Client: Which surface of the target, bacterial Stage II sporulation protein E, does this nanobody cover?

Target sequence: MYRMHCAEIWGGTRATNEDLSTRALTASLYSNASEGCKGGDIYYFSVCEADMLTRIAIADVVGHGPDVNRIGRWLYDALAAQVNSHEVGDVLARLNRQVVTECGLKAMTTAAVAGFCFADTQLYISYAGHPPLLLWRQDDQCWRPIELKARLEATNLPLGVMKGIPYDQEQIRLVSGDRLFLYTDGLIEAPDAQGQLFGEERLRAILGQVGNESLLHLKQAVLRAIHEHTGGILTHDDMTLIAIEIN

Starting nanobody: EVQLVESGGGLVQPGGSLRLSCAASGFTISNYLMGWFRQAPGQEREFVALISLSGGKADYSDSAKGRFTISRDNAKNTVYLQMNSLKPEDTGVYFCAALYIENNRVPRDWEFYWGQGTQVTVSS

Co-folded model of the target and the binder:
Amino acid sequence: MYRMHCAEIWGGTRATNEDLSTRALTASLYSNASEGCKGGDIYYFSVCEADMLTRIAIADVVGHGPDVNRIGRWLYDALAAQVNSHEVGDVLARLNRQVVTECGLKAMTTAAVAGFCFADTQLYISYAGHPPLLLWRQDDQCWRPIELKARLEATNLPLGVMKGIPYDQEQIRLVSGDRLFLYTDGLIEAPDAQGQLFGEERLRAILGQVGNESLLHLKQAVLRAIHEHTGGILTHDDMTLIAIEIN
Amino acid sequence: EVQLVESGGGLVQPGGSLRLSCAASGFTISNYLMGWFRQAPGQEREFVALISLSGGKADYSDSAKGRFTISRDNAKNTVYLQMNSLKPEDTGVYFCAALYIENNRVPRDWEFYWGQGTQVTVSS
Repeated sequence: MYRMHCAEIWGGTRATNEDLSTRALTASLYSNASEGCKGGDIYYFSVCEADMLTRIAIADVVGHGPDVNRIGRWLYDALAAQVNSHEVGDVLARLNRQVVTECGLKAMTTAAVAGFCFADTQLYISYAGHPPLLLWRQDDQCWRPIELKARLEATNLPLGVMKGIPYDQEQIRLVSGDRLFLYTDGLIEAPDAQGQLFGEERLRAILGQVGNESLLHLKQAVLRAIHEHTGGILTHDDMTLIAIEIN
Repeated sequence: EVQLVESGGGLVQPGGSLRLSCAASGFTISNYLMGWFRQAPGQEREFVALISLSGGKADYSDSAKGRFTISRDNAKNTVYLQMNSLKPEDTGVYFCAALYIENNRVPRDWEFYWGQGTQVTVSS
């Protein structure tokens, strides 16, 4: 298990199957991301200088043009610019400005950034058109999506679509043993032989069956269920998942 | 049949104005982000303007900002581009575009629906 250092940003666009920890959380992640000329998945963890705030970023470049590594570098820079800040919507706003300016709609990208602060036990979360994170509360043993309140129709859009988009942020108190599950659309869009997609309902059903097992077993159960659904055929898209437990 | 039909293009002198219209049929534009793109000869199609579902927010390219105004009338299923202070570099084919958006998300295989285009020529 990799123990992250103060002020470290870790991740990228490479295939990985790793466990890591910070002061605030432990995580188990899988990505079958490949080289980046055709789009792909991006994932990062960042730890603030005081080792109190851990941020998690996940992104899916769904556009048809740019090198995913450029967008990955821009996300790294956006995280680094405010390494101590729990204002995770600002990370998305910075990244959107770069993507719109340099690439536009060719580089349409979904993203989510979450930050958990050990000192105040608060989760901060913001989306740019990304599938909602799933939250497991230890006290009710149930997985639920974390939805933001919609206020304006021109908020929280995917990156690269429109200049000056606000990225709303929600704050949720978590306790030790609570869990998060982050994923890219490649998981839920995996087709069976008849073209039926795996879907969010099947994902939540599997997570419910294994909700209190180890993070590693949870990851393995999800991957196994997807492989069974596709008949063992590798996906048509990159898949990335991150299972997290609050320490 | 889903269609976007642009009109209002033409030949205009530098400094002049044109108003483009885009009529949608076969679908309603109320759940769509609507926009205008343009393509000069030998160039890629480039962004000009986008407008949000209700019309409450508009976004412009640097070259269009301050001179062009996008608007929409969802009841008439129509989008407009008012172009003022036209310059020779504004010459090109202008395309209306529609992108479906639901709950701030787009489908995995998203694509713009595109119109046929209308020619705008600004001759010195």

Consultant: Mostly loops, with exposed hydrophobic side chains and several acidic ones. Numbering runs sequentially along each chain, without an antibody scheme. The binder's CDR2 lies against target E153, A154 and V161 to K163. Its CDR3 covers hydrophobic target residues such as L105, M108 and P158, and reaches the acidic D185, E189 and E200. All structures and outcomes here are computed predictions, untested by experiment.

Client: Is the N104T design an improvement over the starting nanobody?

Consultant: No, it's a predicted step backward. Binder N104, in CDR3, rests against target N156, and with threonine the model finds no reliable binding arrangement. Threonine branches close to the backbone and may fit this loop poorly. The starting nanobody remains the parent sequence, the best so far, on which the next design is built.

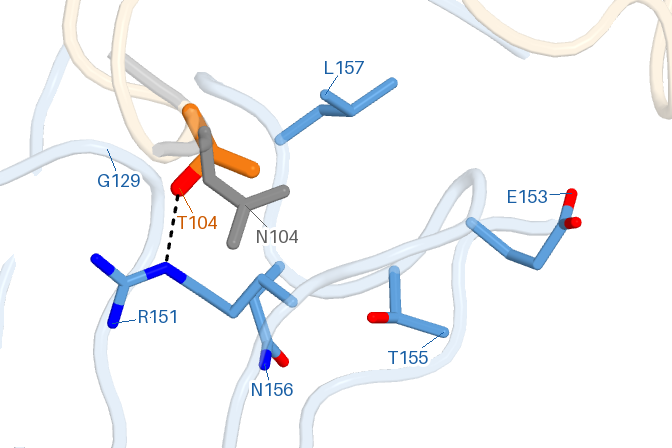
N104T near target T155, N156 and L157, with the old side chain in gray, the new in orange and target residues in blue. Dashes in these pictures mark polar contacts in a single prediction; only those that persist from model to model count as bonds in the text.

Client: Imagine a version that differs from the parent sequence only by L50K+S52G. How would its affinity compare?

Consultant: Predicted affinity is roughly unchanged, so neither mutation is kept. In CDR2, glycine gives up the hydrogen bond from S52 to target E153. Where L50 touches target V161, lysine instead bonds to the backbone of target T155 and lies along L157, M162 and I165. The binder also shifts, bringing its framework F37 and F47 onto target M162. Gains and losses may cancel.

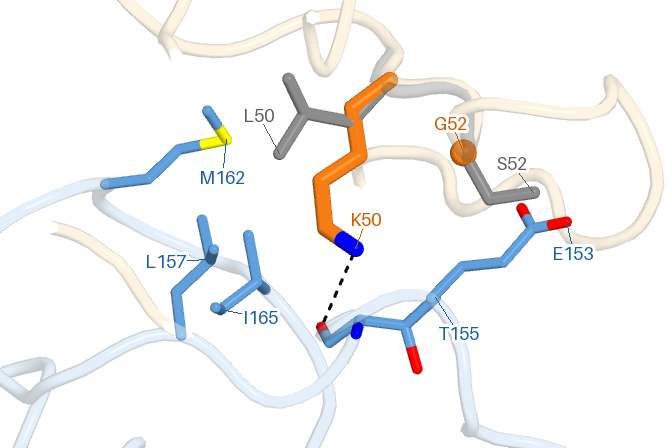
L50K+S52G near target E153, T155 and M162, with the old binder laid onto the new pose.

Client: Is the binder improved by V106M?

Consultant: It appears not; modelled binding stays about the same. In CDR3, methionine keeps valine's contacts with target M108 and P158, reaches T110 and forms a backbone hydrogen bond with G129. Binder R105 meanwhile loses touch with that glycine. Extra contacts need not bring a net gain, and valine stays.

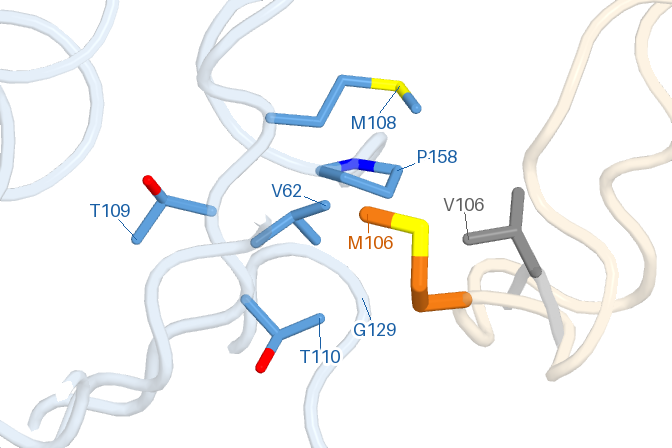
V106M among target M108, T110, G129 and P158.

Client: Is W110I an improvement over the parent sequence?

Consultant: No, it's predicted to be a setback. Binder W110, in CDR3, spreads its rings over target V62, L105 and M108. The isoleucine design cannot be placed with confidence, perhaps because a smaller, branched side chain covers too little of this hydrophobic patch.

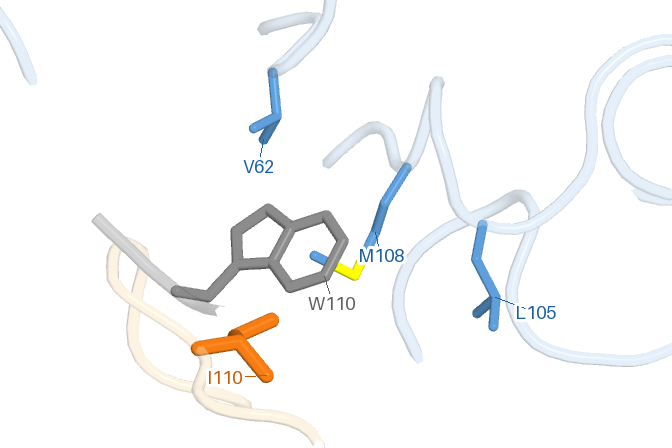
W110I beside target V62, L105 and M108.

Client: Suppose the only difference is R105K+R108Y. How would affinity compare?

Consultant: Expected affinity is lower. In CDR3, R105 forms salt bridges with target D185 and E200, and R108 forms one with target E189. Lysine keeps a charge but has less reach, while tyrosine is neutral, so the acidic patch is probably less well matched. This design has no dependable modelled complex, and neither mutation can be blamed alone.

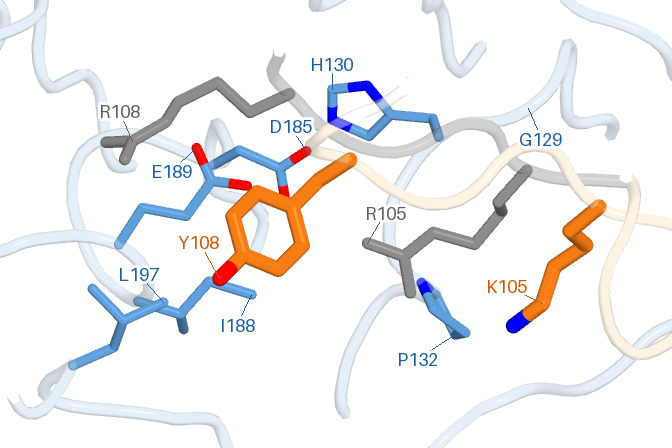
R105K+R108Y laid onto the earlier design's pose, near target D185, I188 and E189.

Client: Does S52Y improve the binder?

Consultant: It appears not; predicted binding worsens. The binder's small S52 hydrogen-bonds to target E153, and the tyrosine design settles into no clear position. Since glycine is tolerated here, at least alongside L50K, crowding seems a likelier cause than losing that bond.

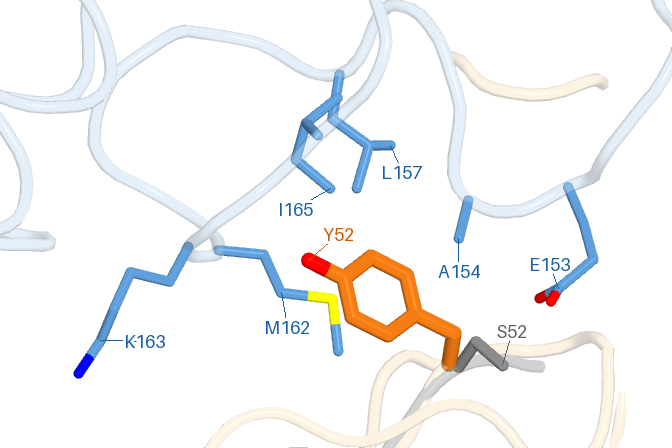
S52Y laid onto the earlier design's pose, near target E153, L157 and M162.

Client: Is S54W+K57R a better design than the parent sequence?

Consultant: Yes, a predicted improvement, and it becomes the new parent sequence. In CDR2, tryptophan trades serine's hydrogen bonds to target E153 for one to the L152 backbone, while still leaning on E153. Arginine keeps lysine's contact with target A154, reaches P166 and bonds to the G164 backbone. Broader coverage of this target loop may explain the gain, which belongs to the pair.

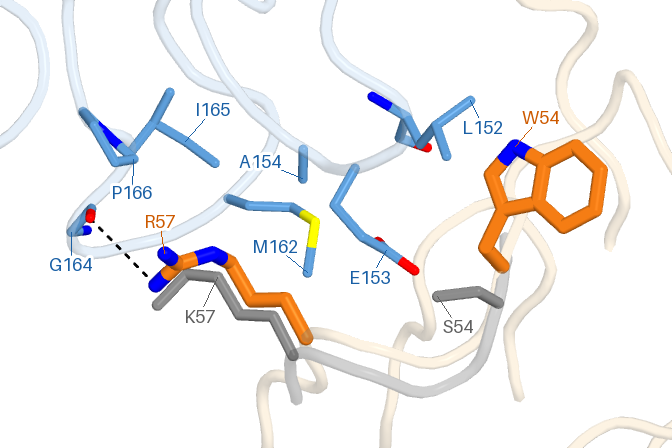
S54W+K57R with target L152, E153, G164 and P166.

Client: Picture that new parent sequence with L50V+G55Y. What happens to affinity?

Consultant: It is predicted to be far lower, and no trustworthy arrangement emerges. In the parent sequence, binder L50 sits against target V161, and binder G55 only grazes target E153. Valine may be too short, or tyrosine may disrupt a CDR2 turn that needs glycine's flexibility; the two effects cannot be separated.

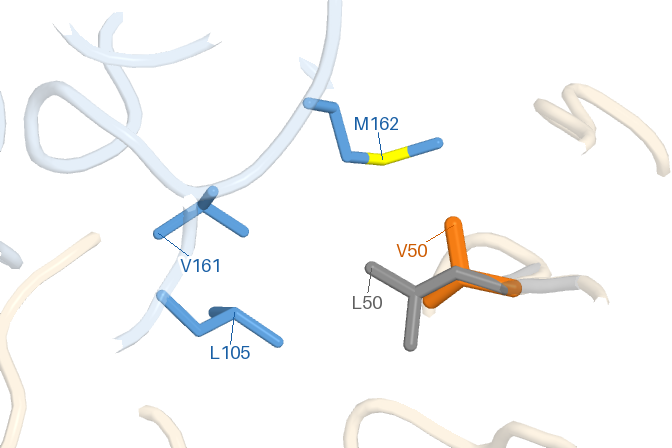
L50V laid onto the earlier design's pose, near target L105, V161 and M162.

Client: Is the binder improved by L53Y?

Consultant: It appears so in the predictions, and the mutation is carried forward. In the parent sequence, CDR2's L53 has no lasting contact with the target, whereas tyrosine lies against target A154. A broad ring over alanine's small methyl group plausibly helps, even though binder R105 loses target G129 and binder W110 loses target V62.

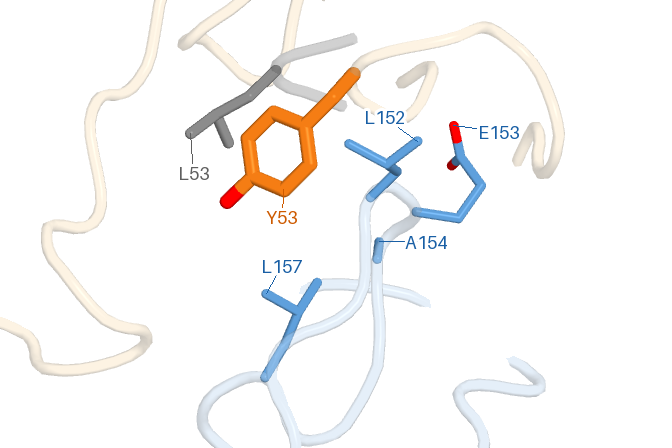
L53Y beside target L152, E153, A154 and L157.

Client: Is the D59V design an improvement?

Consultant: No, it's a large step backward in predicted binding. Binder D59, at the end of CDR2, touches target M162 and K163 and hydrogen-bonds to the K163 backbone. Valine's side chain can neither make that bond nor complement the lysine's charge, which may be why the model cannot position this design reliably.

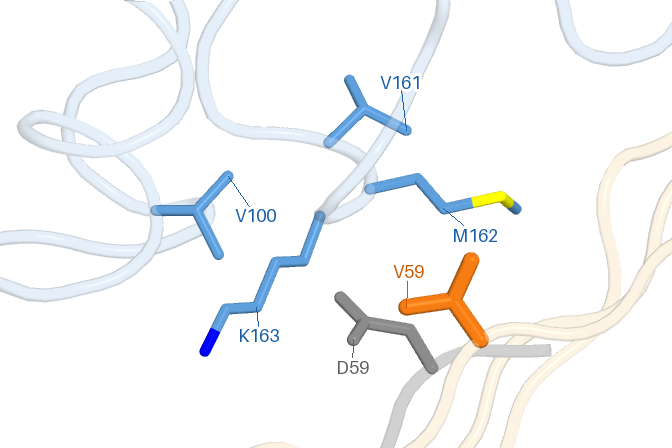
D59V near target V161, M162 and K163.

Client: Imagine changing the parent sequence only by V106I+W110Y. How would affinity compare?

Consultant: Computed affinity is lower. Isoleucine meets target M108 and P158 just as valine does. Tyrosine keeps tryptophan's contact with target M108 but exchanges H64 for V62. Together with W110I, this suggests a preference for tryptophan's larger surface, though the contacts explain little and V106I could contribute.

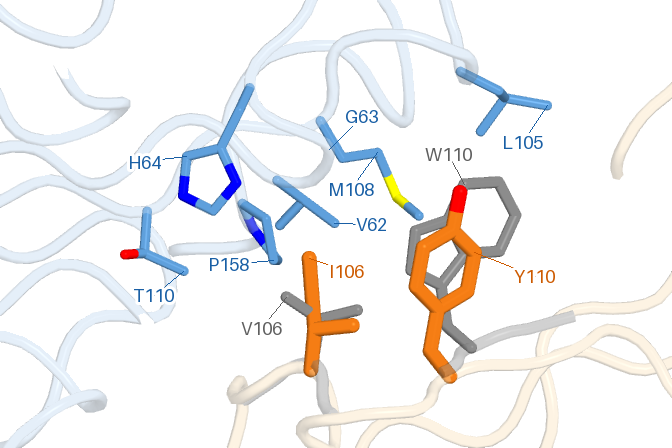
V106I+W110Y among target V62, H64, M108 and P158.

Client: Does I51F+Y53H improve the binder?

Consultant: It appears not; predicted binding worsens sharply. In CDR2, I51 only brushes target M162 and Y53 rests on target A154, but neither replacement holds a steady contact. Binder L50, W54 and R57 also lose target M162, L152 and P166, respectively. Despite some new contacts elsewhere, CDR2 seems less well seated, and either mutation could be responsible.

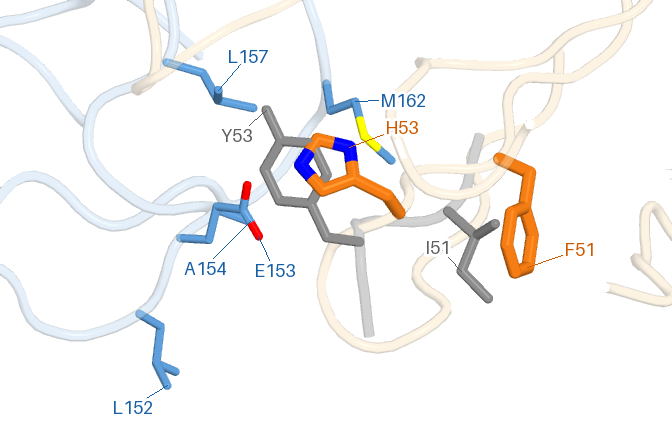
I51F+Y53H near target L152, A154 and M162.

Client: Is L50I an improvement over the parent sequence?

Consultant: No, it's predicted to be on par. Leucine touches target V161 and M162, while isoleucine keeps only M162. The V161 contact therefore looks dispensable, but with nothing gained, leucine stays.

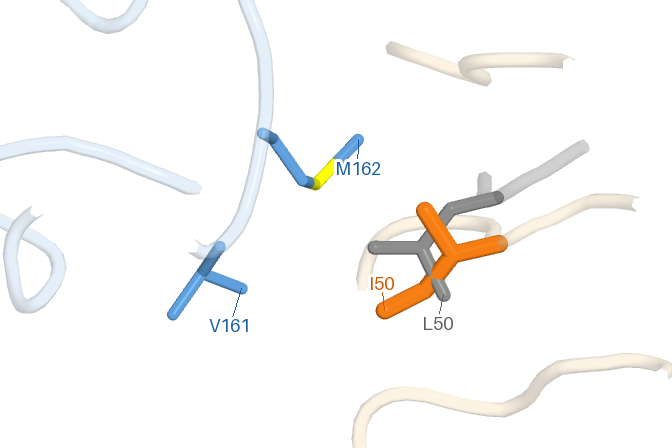
L50I beside target V161 and M162.

Client: And how would a version with only L50M compare?

Consultant: Its expected affinity is comparable, so the parent sequence stands. Methionine also keeps target M162 and loses V161, while the backbones of binder Y53 and G56 gain hydrogen bonds to target E153. This position seems to accept several hydrophobic side chains of similar size.

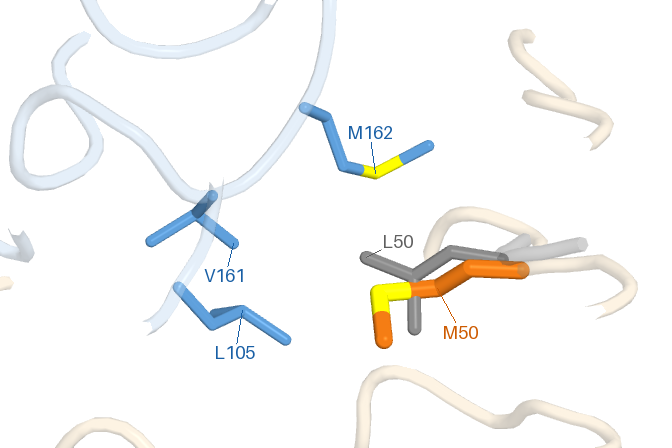
L50M beside target L105, V161 and M162.

Client: Is the binder improved by Y53G?

Consultant: It appears not; modelled binding is far worse. Glycine removes the ring that covers target A154, and binder L50 loses target V161 and M162. New backbone hydrogen bonds from binder W54 and G55 do not compensate. Tyrosine may help shape CDR2 as well as touching the target.

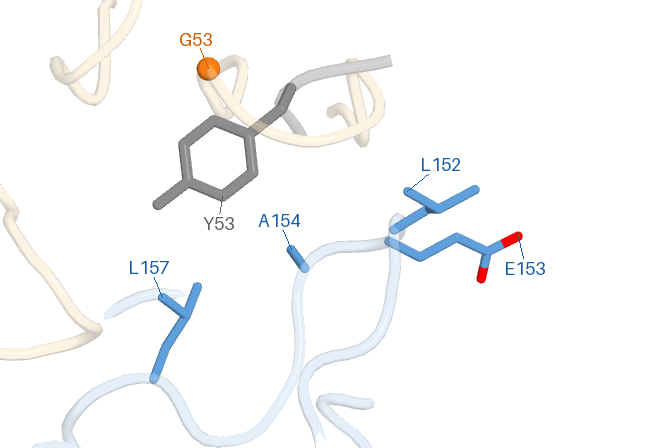
Y53G near target L152, E153 and A154.

Client: Is R57F a better design than the parent sequence?

Consultant: Yes, a predicted improvement, and it joins the parent sequence. Arginine bonds to the backbone of target G164 and touches P166. Phenylalanine gives up that bond and nestles against target E153, G164, I165 and P166, while the backbones of binder Y53, G55 and G56 gain hydrogen bonds to target E153. A flat ring probably fits this loop surface better than a flexible, charged chain.

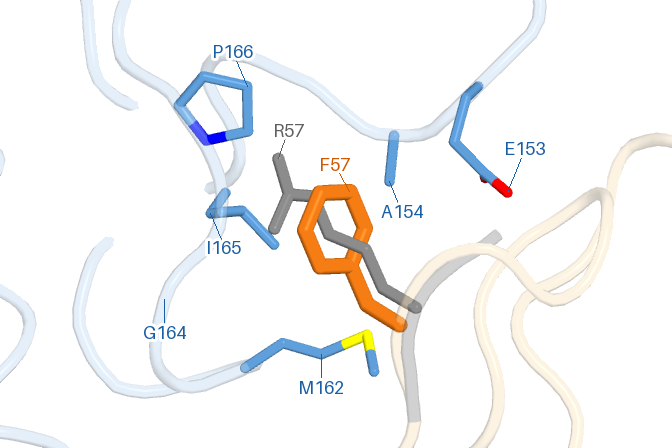
R57F among target E153, G164, I165 and P166.

Client: Imagine this parent sequence with Y53L, restoring the original residue. How would affinity compare?

Consultant: Predicted affinity is far lower, so tyrosine stays. Binder Y53 covers target A154 and makes a backbone hydrogen bond to target E153, which leucine merely skims. Binder W54 also loses target L152, and binder I101 loses target P158. This again suggests that tyrosine supports contacts beyond its own.

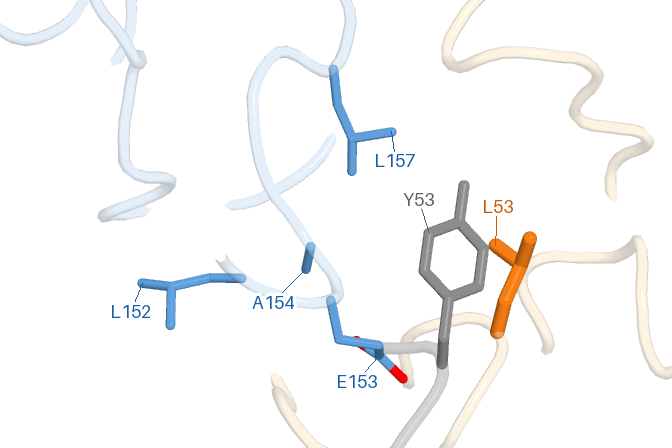
Y53L near target L152, E153, A154 and L157.

Client: Which design is best overall?

Consultant: The one carrying L53Y+S54W+K57F relative to the start. It is predicted to bind far better than the starting nanobody, with a confidently modelled interface.

Its sequence is: EVQLVESGGGLVQPGGSLRLSCAASGFTISNYLMGWFRQAPGQEREFVALISYWGGFADYSDSAKGRFTISRDNAKNTVYLQMNSLKPEDTGVYFCAALYIENNRVPRDWEFYWGQGTQVTVSS

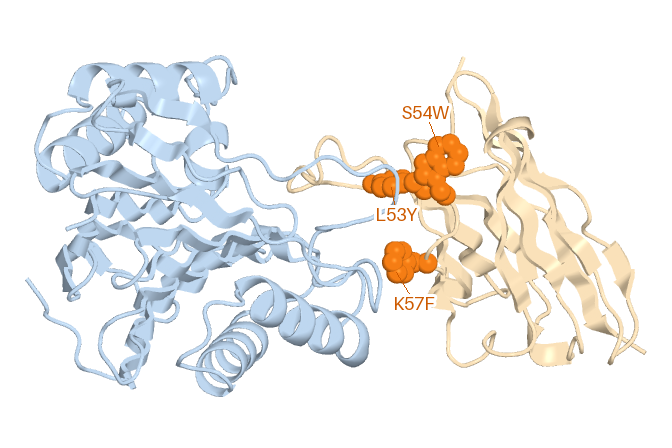
The whole final complex, with the target pale blue, the binder pale orange and the side chains of L53Y+S54W+K57F as orange spheres.

Client: So what does this target want from a binder?

Consultant: The predictions favor an aromatic CDR2 against the target loop from L152 to P166. Binder Y53 covers target A154, and binder F57 lies along target G164 to P166, each supported by a single mutation. Binder W54 meets target L152 and E153, though its benefit is seen only in a pair. Polar groups accompany these rings: the small binder S52 and the CDR2 backbone bond to target E153, and binder D59 bonds to the backbone of target K163.

In CDR3, they favor keeping N104 beside target N156, and the arginines at 105 and 108 facing the target's acidic D60, D185, E189, E200 and D237. Binder W110 supplies a large hydrophobic surface over target L105 and M108. Binder positions 50 and 106 are more forgiving, with leucine, isoleucine or methionine at the first and valine or methionine at the second.

They argue against tyrosine at binder position 52, leucine or glycine at 53, valine at 59, threonine at 104 and isoleucine at 110. R105K+R108Y, L50V+G55Y, V106I+W110Y and I51F+Y53H are also disfavored, though only judged as pairs.